Mutations in an antibody Fv directed at RNA polymerase subunit delta

The target was the HTH HARE-type domain of the probable DNA-directed RNA polymerase subunit delta from Listeria welshimeri serovar 6b.

Target sequence: LSLIDVAHFILEQRKETILFPELVKEIQAFLGLKDAEIRERLVQFYTDMNIDGNFISLGNNMWGLRAW

Starting Fv, numbered sequentially along each chain: VH: EVQLVESGGGLVQPGGSLRLSCAASGFTFSNYQMNWVRQAPGKGLEWVGEIRNKANSYTTHYAESVKGRFTISRDDSKNSLYLQMNSLKTEDTAVYYCARGLGGSGGGPSYHNYFDPWGQGTTVTVSS VL: DIVMTQTPLSLSVTPGQPASISCKSSQSLLAEYLDLFVNWVLQKPGQSPQRLIYEASKRASGVPDRFSGSGSGTDFTLKISRVEAEDVGVYYCMQSLFPPTFGQGTKLEIK

Modelled complex:
């Protein structure tokens, strides 16, 4: 249910890199979150993405999974 | 008492190399991304690049103006950040700052340490 | 490659008067979340930069409440309600959602 878990699932299904803002929109759609709800959690989620070992940034805020 | 201190600046000829260091204290350095930012004389701030934490495999990203010439590295055991600058050009003349990026151990509702703090800067002059 | 454009590039302000600095982003397509990653930084004369505002509107620790930030989408504003002599320096907006970029800076002087 965490945003980071949903991000992992989305990336596994997508199998290609994604821009962070586009990933946020997919998470929002997946969980059915209202705009206020996603915005409230987004900065912490961004921080978690940047320090988590399962995600890798490819520059220009393009994200993928380390396992790839 | 979070502190960043740059060193290693100096005068170098075009085509030369120089290695900058940034010593960190007062925080758990290994938990944070780190950044280099520069400021040419009389000009504004320009991001140079970043290096991520160990959990994110120390991935680096660079501004287009320095790609292929500059390399960012870190040594978490020494709480130190480095910038190796090769093939220097006169337009690389600047004060170079290190700045803390995203990260932190869980100690509050969120961590917003982006570009806080900055070091005092070290001057690099590239001149014939 | 997000360009942050500041206006004005310089201000001369009588002490006690307000000041306002505008910052506009070139990125509009995914600007919905940009405000969460907009910061304002002050560089006082002879000093390194220091953070003033994060998430467009939140003051960093120790920053007086005469400083305020606002904005959403692509338009952001820093206001100083009553300028004091210690506020002189160059103010930069910057964003950190994409590769970090800084505005050109706005030099604030006391007249």
């Amino acid at each position: 249910l965490s945003l980071i878990d949903v991000a992992h699932f989305i990336l596994e299904q997508r199998k290609e890199t994604i821009l962070f803002p586009e990933l946020v929109k997919e998470i929002q759609a997946f969980l059915g979150l209202k705009d206020a709800e996603i915005r409230e959690r987004l900065v912490q989620f961004y921080t978690d993405m940047n320090i988590d070992g399962n995600f890798i940034s490819l520059g220009n805020n393009m994200w993928g999974l380390r396992a790839w | 008492e979070v502190q960043l201190v740059e060193s290693g600046g100096g005068l170098v000829q075009p085509g030369g190399s120089l290695r900058l260091s940034c010593a960190a204290s007062g925080f758990t350095f290994s938990n944070y991304q780190m950044n280099w930012v520069r400021q040419a004389p009389g000009k504004g701030l320009e991001w140079v690049g970043e290096i991520r934490n160990k959990a994110n495999s120390y991935t680096t990203h660079y501004a287009e103006s320095v790609k292929g010439r500059f390399t960012i590295s870190r040594d978490d055991s020494k709480n130190s950040l480095y910038l190796q600058m090769n093939s220097l050009k006169t337009e690389d003349t600047a004060v170079y700052y290190c700045a803390r990026g995203l990260g932190g151990s869980g100690g509050g509702p969120s961590y917003h340490n982006y570009f806080d703090p900055w070091g005092q800067g070290t001057t690099v002059t590239v001149s014939s | 490659d997000i360009v942050m454009t500041q206006t004005p590039l310089s201000l001369s302000v009588t002490p006690g008067q307000p000041a306002s600095i505008s910052c506009k982003s070139s990125q509009s397509l995914l600007a919905e979340y940009l405000d969460l990653f907009v910061n304002w930084v002050l560089q006082k004369p002879g000093q390194s930069p220091q953070r003033l505002i994060y998430e467009a509107s939140k003051r960093a620790s120790g920053v007086p409440d005469r400083f305020s930030g606002s904005g959403s989408g692509t338009d952001f504003t820093l206001k100083i309600s009553r300028v004091e002599a210690e506020d002189v320096g160059v103010y930069y907006c910057m964003q950190s959602l994409f590769p970090p970029t800084f505005g050109q800076g706005t030099k604030l002087e006391i007249k």

All structures and outcomes below are computed predictions, not laboratory measurements.

1. The predicted effect of light-chain D35R+L36Q on binding was strongly unfavorable, and the starting design was kept. Light-chain Asp35 had formed a salt bridge with target Arg39, while Leu36 lay against target Arg39, Leu42 and Val43. The variant could not be placed reliably, plausibly because it brought a positive charge toward the arginine and a polar amide toward a hydrophobic helix surface.

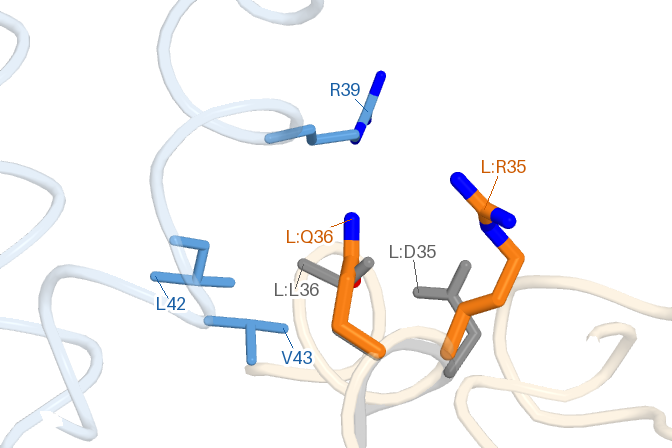
Light-chain D35R+L36Q with target Arg39, Leu42 and Val43, with old side chains in gray, new ones in orange and target residues in blue. These views use one predicted model apiece and draw its polar contacts as dashes; only those that persist from model to model count as bonds in the text.

2. Predicted affinity for heavy-chain S110G + light-chain L97M was improved, and both mutations were carried forward. Light-chain Met97 packed against target Phe20 and Tyr46, as leucine had, but lacked the backbone hydrogen bond to target Asn61. Light-chain Phe37 gained packing against target Val43. Flexible methionine may fit the aromatic pair better, although heavy-chain position 110, without a stable contact before or after, could have contributed through loop shape.

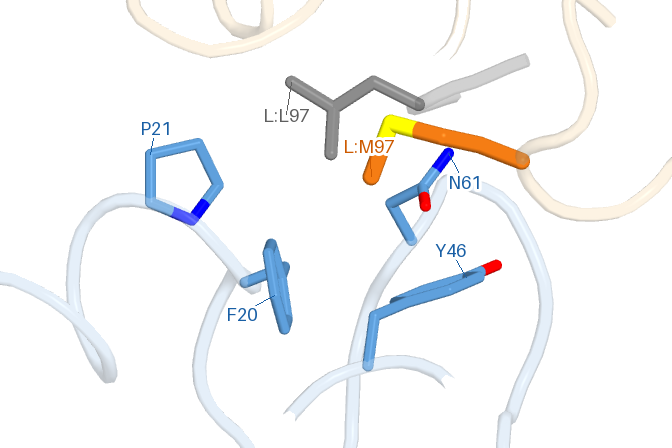
Light-chain L97M with target Phe20, Pro21, Tyr46 and Asn61.

3. Between the best design so far and the heavy-chain A55P + light-chain M97L variant, neither was predicted to bind better, so the variant was dropped. Light-chain Leu97 reached target Tyr46 but not Phe20. Heavy-chain Pro55, like alanine, only grazed the target around Ile51. New heavy-chain contacts with target Gln44 may have offset the lost packing.

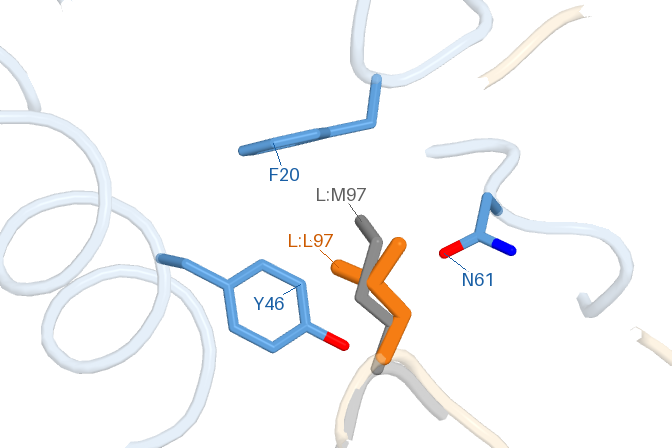
Light-chain M97L with target Phe20, Tyr46 and Asn61.

4. When introduced, heavy-chain G107S + light-chain M97L impaired predicted binding and was not kept. Light-chain Leu97 again missed target Phe20, and heavy-chain Ser107 lost the backbone hydrogen bond that glycine had made to target Gln44. Glycine may permit a loop conformation that serine disfavors.

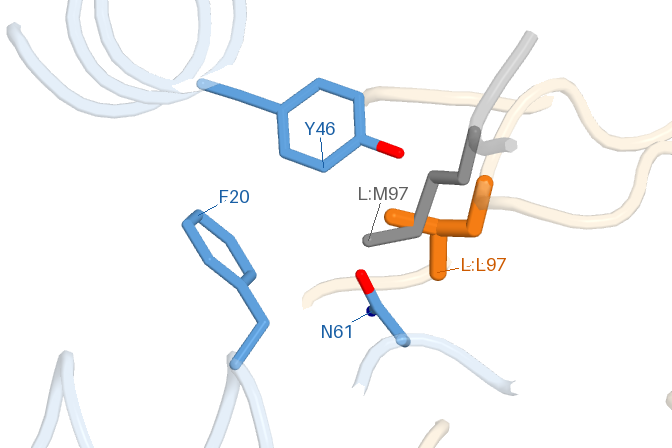
Light-chain M97L beside target Phe20, Tyr46 and Asn61.

5. The computed effect of heavy-chain N53T+H112Y on binding was unfavorable, and the pair was discarded. Where histidine had only brushed target Val43, heavy-chain Tyr112 packed against target Val43, Gln44 and Thr47. However, heavy-chain Thr53 lost asparagine's hydrogen bond to the target Ile51 backbone, and heavy-chain Gln33 and Asn56 also lost bonds to the target backbone. These losses may have outweighed the added packing.

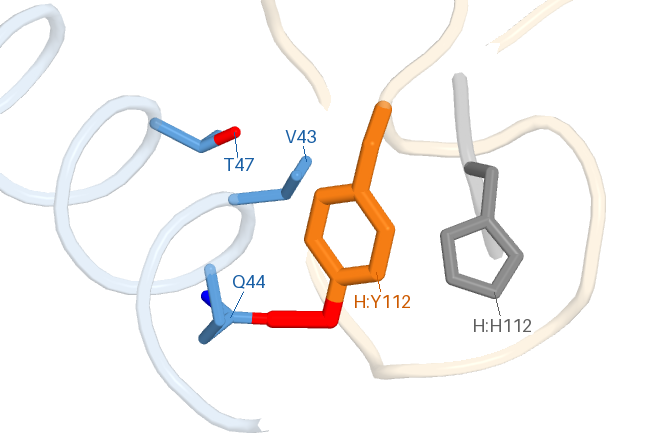
Heavy-chain H112Y with target Val43, Gln44 and Thr47.

6. Modelled affinity for light-chain E32D+M97T was slightly compromised, leaving the best design so far unchanged. Light-chain Asp32 retained the backbone hydrogen bond to target Arg39 but lost glutamate's salt bridge to target Lys25. Light-chain Thr97 gave up the packing against target Phe20 and Tyr46. Both side chains were probably too short to reach those partners.

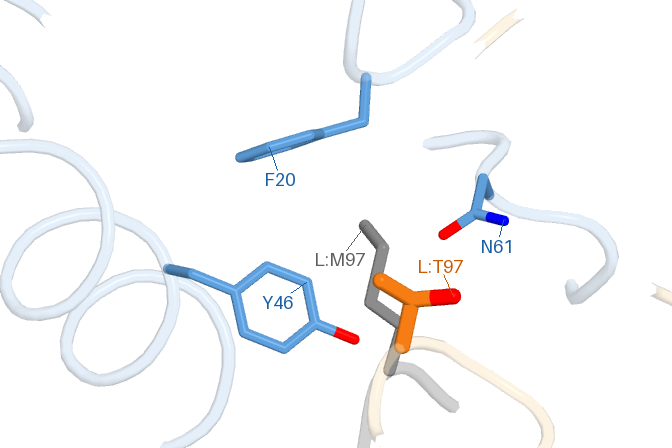
Light-chain M97T with target Phe20, Tyr46 and Asn61.

7. Of the best design so far and the heavy-chain L102N + light-chain F98T variant, the former was predicted to bind far better and was retained. Heavy-chain Asn102 kept leucine's contacts with target Tyr46 and Asn50 and added Thr47, while light-chain Thr98 added hydrogen bonds to target Tyr46 and Asn61. The new bonds may not have repaid the cost of burying polar groups in place of hydrophobic ones.

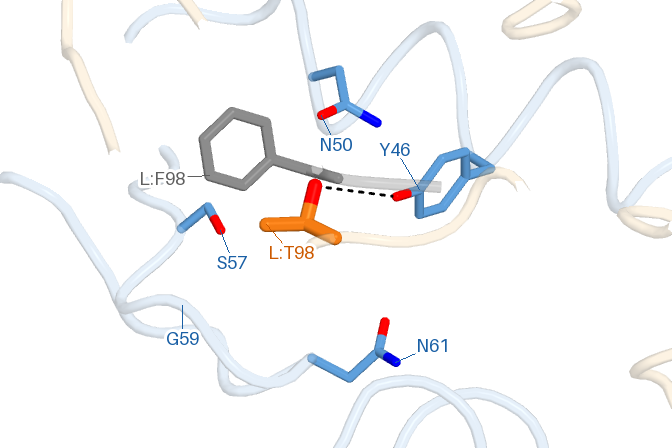
Light-chain F98T with target Tyr46, Asn50, Ser57, Gly59 and Asn61.

8. Introducing heavy-chain G103L + light-chain F37I severely impaired predicted binding, and neither mutation was kept. The Fv adopted a different pose. Light-chain Ile37 retained target Val43 but lost phenylalanine's contact with target Tyr46, and heavy-chain Leu103 lost glycine's faint contact with target Thr47 and Ile51. Either the missing ring or the added loop bulk could have been responsible.

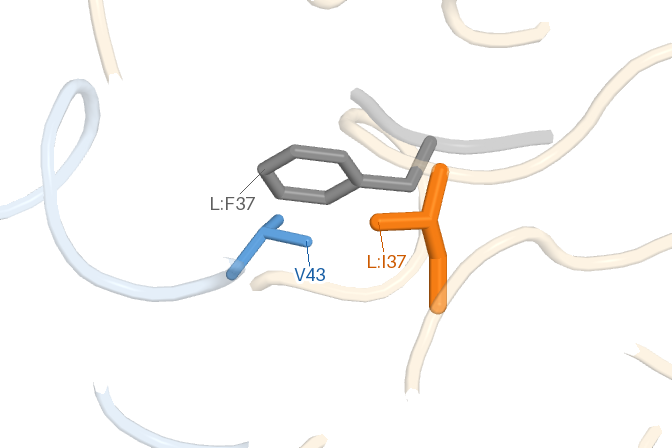
Light-chain F37I with target Val43, the earlier binder superposed on the variant's pose.

9. The predicted effect of heavy-chain N56Y + light-chain E32Y on binding was strongly unfavorable, and the variant was dropped. Heavy-chain Asn56 had hydrogen-bonded to target Arg66 and the backbone of target Asn50 and Asp52, while light-chain Glu32 had paired with target Lys25. No reliable pose emerged, perhaps because bulky, neutral tyrosines could reproduce neither the compact bonding nor the charge pair.

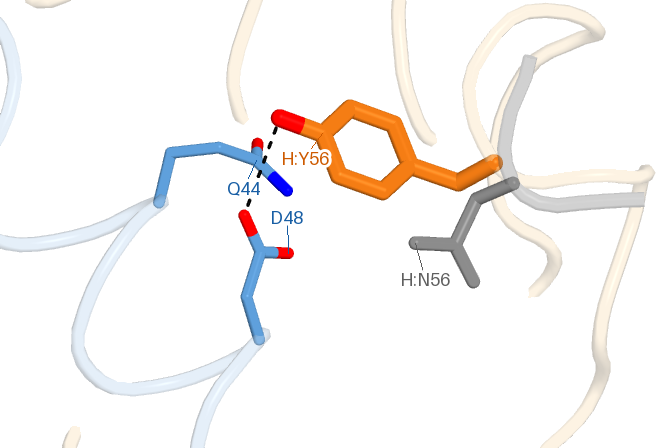
Heavy-chain N56Y with target Gln44 and Asp48, the earlier binder superposed on the variant's pose.

10. Computed affinity for light-chain E55I+M97Y was compromised, and the pair was not adopted. Light-chain Tyr97 preserved packing against target Phe20 and Tyr46 and added hydrogen bonds to target Asn61 and Trp63. However, light-chain Leu30 lost target Pro21 and Asn61, and light-chain Ile55 scarcely reached target Val43, against which glutamate had rested. The larger ring may have gained its contacts at a neighbor's expense.

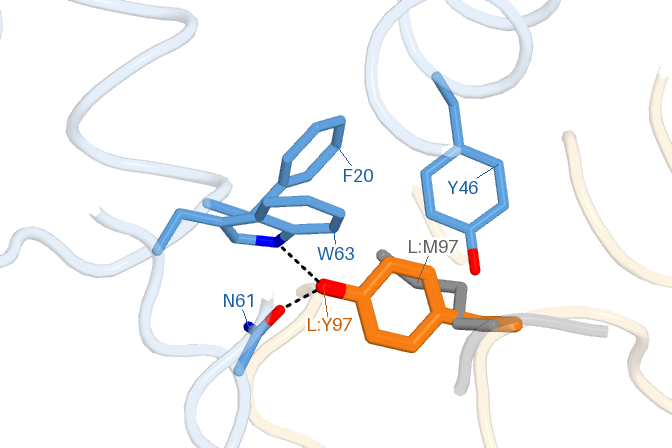
Light-chain M97Y with target Phe20, Tyr46, Asn61 and Trp63.

11. Compared with the heavy-chain N53F + light-chain L29V variant, the best design so far remained much the better predicted binder. Heavy-chain Phe53 lay against target Asn50 and Ile51 without asparagine's hydrogen bond, and heavy-chain Gln33 and Asn56 lost their bonds to the target Asn50 backbone. Light-chain Val29 gave up only marginal contacts, suggesting that a ring intruding among polar residues was the larger problem.

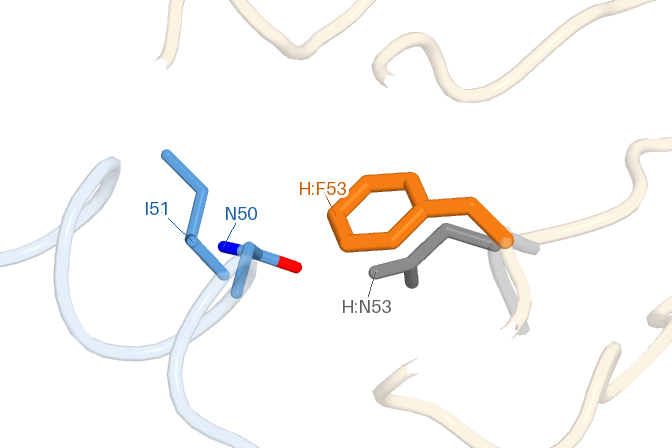
Heavy-chain N53F with target Asn50 and Ile51, the earlier binder superposed on the variant's pose.

12. When introduced, heavy-chain L102S+G106H greatly impaired modelled binding and was discarded. Heavy-chain Ser102 lost leucine's packing against target Tyr46 and Asn50 and only skimmed Thr47. Heavy-chain position 106 exchanged a faint contact with target Gln44 for one with Asp48. The small, polar serine probably left the space beside target Tyr46 unfilled.

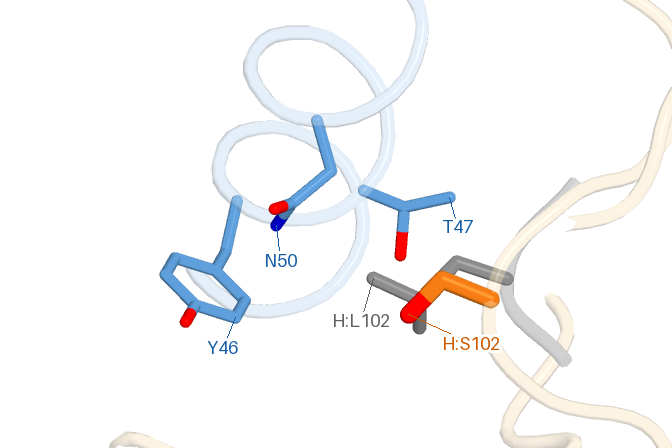
Heavy-chain L102S with target Tyr46, Thr47 and Asn50.

13. The expected effect of light-chain E32D+F37L on binding was strongly unfavorable, and neither mutation was retained. The pose shifted, and light-chain Asp32 met target Pro21 and Asn61 instead of Lys25 and Arg39. Light-chain Leu37 kept target Tyr46 but lost Val43, the reverse of isoleucine in variant 8, suggesting that phenylalanine's ring helped span both.

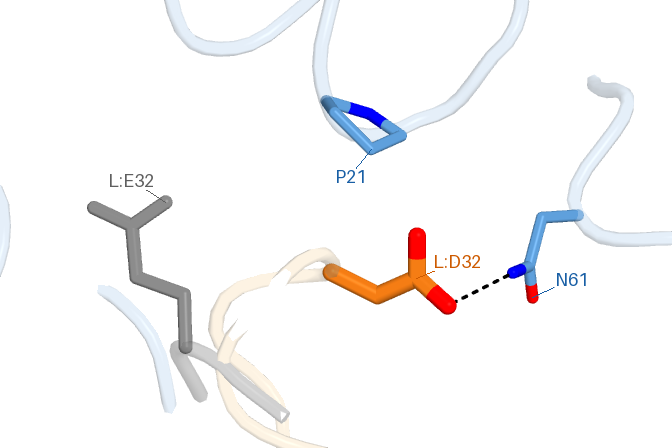
Light-chain E32D with target Pro21 and Asn61, the earlier binder superposed on the variant's pose.

14. Of the best design so far and the heavy-chain R52H + light-chain F37Y variant, the former was by far the better predicted binder and was kept. Heavy-chain Arg52 had hydrogen-bonded to target Asn50, and light-chain Phe37 had covered target Val43 and Tyr46. Histidine may have been too short, or the tyrosine hydroxyl poorly accommodated, but the variant gave no dependable pose to distinguish these explanations.

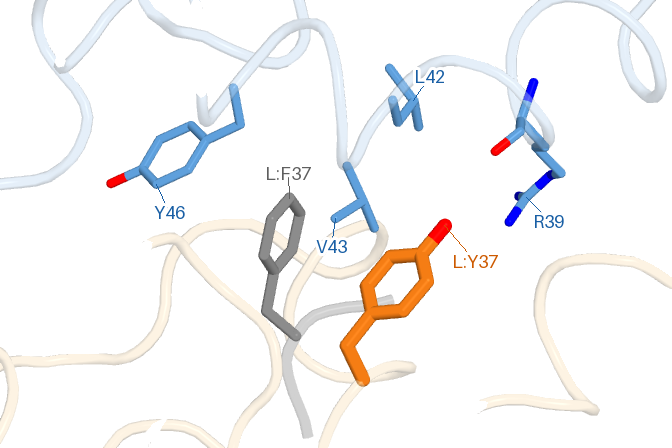
Light-chain F37Y with target Arg39, Leu42, Val43 and Tyr46.

15. Introducing heavy-chain Q33L+R52K slightly improved predicted binding, and both mutations were carried forward. Heavy-chain Leu33 traded glutamine's hydrogen bond to the target Asn50 backbone for packing against target Ile51. Heavy-chain Lys52, a long donor like arginine, preserved the hydrogen bond to target Asn50. The hydrophobic contact may explain the gain, although neither mutation was tried alone.

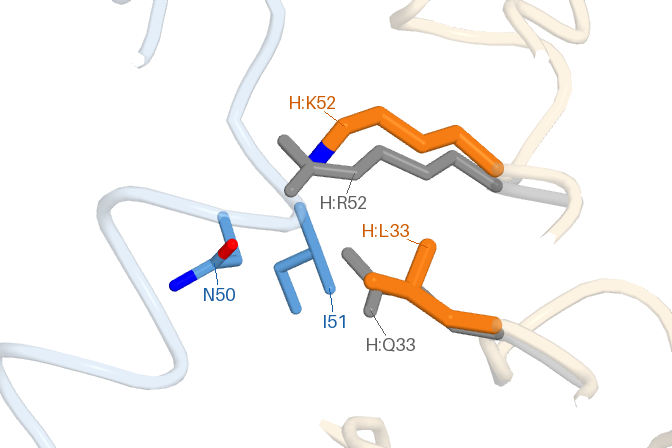
Heavy-chain Q33L+R52K with target Asn50 and Ile51.

16. Predicted affinity for heavy-chain G104Y + light-chain M97L was essentially unaltered, and the variant was not adopted. Where glycine had only grazed target Ile51, heavy-chain Tyr104 packed against target Thr47, Asp48 and Ile51 and hydrogen-bonded to Asp48. Light-chain Leu97 once more lost target Phe20, so gains and losses may have cancelled.

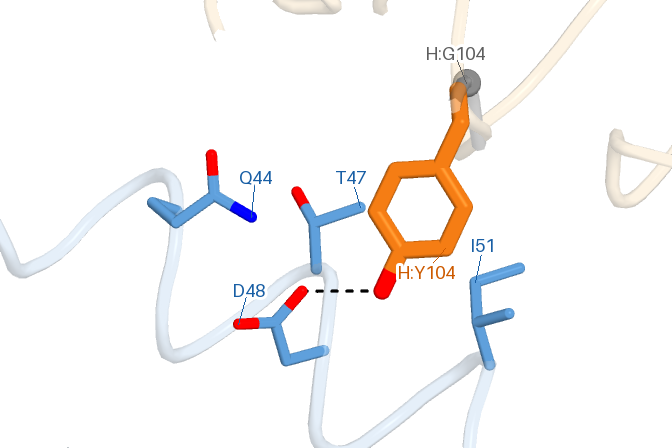
Heavy-chain G104Y with target Gln44, Thr47, Asp48 and Ile51.

17. Compared with the heavy-chain N56Q+L102I variant, the best design so far remained the better predicted binder. Heavy-chain Gln56 bonded to the backbone of target Met49, Asp52 and Phe55, replacing asparagine's bonds to target Asn50 and Arg66. Heavy-chain Ile102 kept leucine's partners and added target Thr47, but heavy-chain Leu33 and Asn53 lost their hold on target Ile51. The longer amide or the altered branching may have displaced these neighbors.

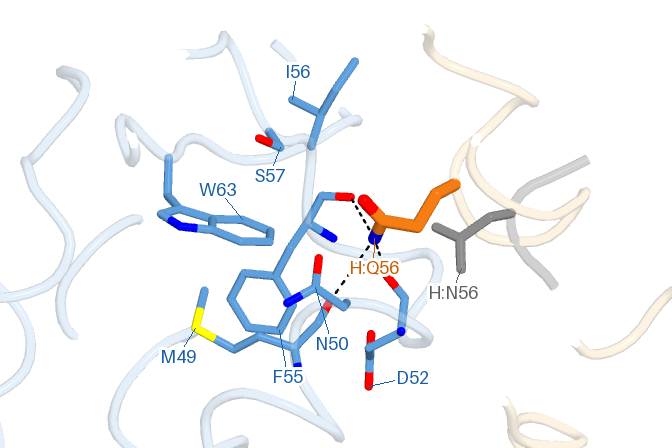
Heavy-chain N56Q with target Met49, Asn50, Asp52, Phe55 and nearby residues.

18. When introduced, heavy-chain P109L + light-chain L30Y had no appreciable effect on predicted binding and was not kept. Heavy-chain position 109 made no stable contact in either form. Light-chain Tyr30 gained hydrogen bonds to target Asn60 and Asn61 but lost leucine's packing against target Pro21. Heavy-chain Leu33 and Lys52 also lost contacts, possibly balancing the gains.

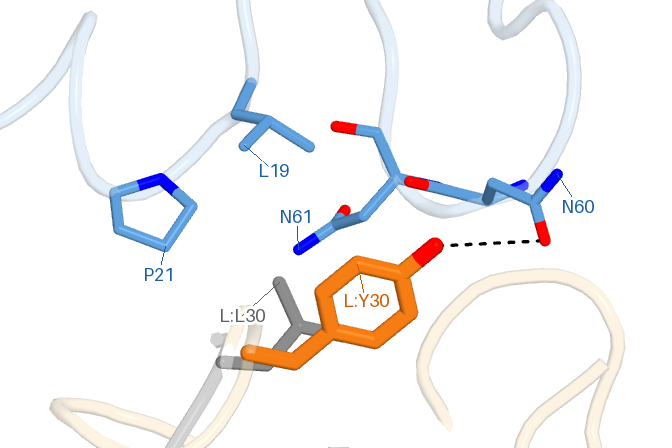
Light-chain L30Y with target Leu19, Pro21, Asn60 and Asn61.

19. The computed effect of heavy-chain N53T+A55P on binding was slightly favorable, and both mutations were adopted. Heavy-chain Thr53 gave up asparagine's hydrogen bond and packing at target Ile51, while heavy-chain Pro55 settled against that residue, which alanine had only brushed. Heavy-chain Leu33 moved to target Asn50, and heavy-chain Asn56 switched from the backbone of target Asn50 to that of Asp52 and Phe55. Neither mutation had accompanied a gain in variants 3 and 5, so the benefit may depend on their pairing or on the surrounding sequence.

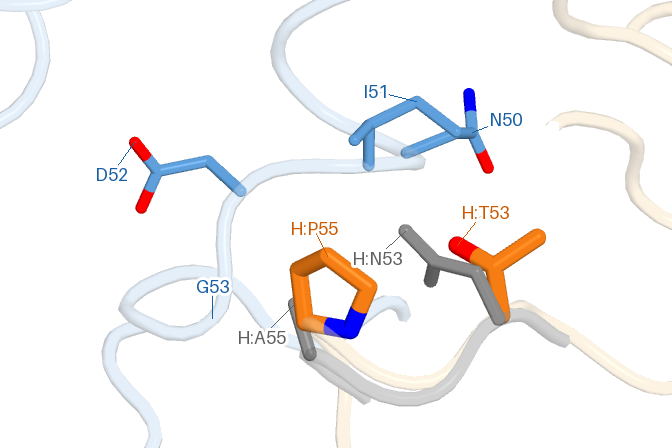
Heavy-chain N53T+A55P with target Asn50, Ile51, Asp52 and Gly53.

Variant 19 was the best design overall, combining heavy-chain Q33L+R52K+N53T+A55P+S110G with light-chain L97M. It was predicted to bind far better than the starting design, and its interface was modelled with confidence.

Final sequence: VH: EVQLVESGGGLVQPGGSLRLSCAASGFTFSNYLMNWVRQAPGKGLEWVGEIKTKPNSYTTHYAESVKGRFTISRDDSKNSLYLQMNSLKTEDTAVYYCARGLGGSGGGPGYHNYFDPWGQGTTVTVSS VL: DIVMTQTPLSLSVTPGQPASISCKSSQSLLAEYLDLFVNWVLQKPGQSPQRLIYEASKRASGVPDRFSGSGSGTDFTLKISRVEAEDVGVYYCMQSMFPPTFGQGTKLEIK

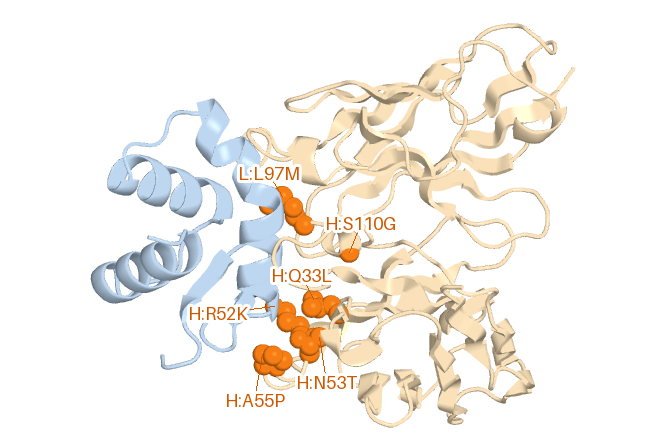
The final complex, with the target in pale blue, the binder in pale orange and side chains that differ from the start as orange spheres.

The predictions favored hydrophobic side chains around target Tyr46: light-chain Phe37 reaching across to target Val43, light-chain Met97 to target Phe20, and heavy-chain Leu102 to target Asn50. Nearby, light-chain Leu30, Tyr33 and Leu36 covered the surface around target Pro21 and Leu42. Target Lys25 and Arg39 were best matched by acidic partners, light-chain Glu32 and Asp35. Around target Asn50, Ile51 and Arg66, the favored heavy-chain arrangement combined nonpolar Leu33 and Pro55 with a long donor at position 52, a small polar residue at 53 and a compact asparagine at 56.

Because mutations always came in pairs, preferences at single positions remain inferences. The predictions disfavored variants that replaced light-chain Phe37, put polar residues at heavy-chain 102 or light-chain 36 or 98, shortened or removed those acidic side chains, or placed aromatic rings at heavy-chain 53 or 56. Extra contacts from new tyrosines brought no predicted gain in variants that also gave up existing ones.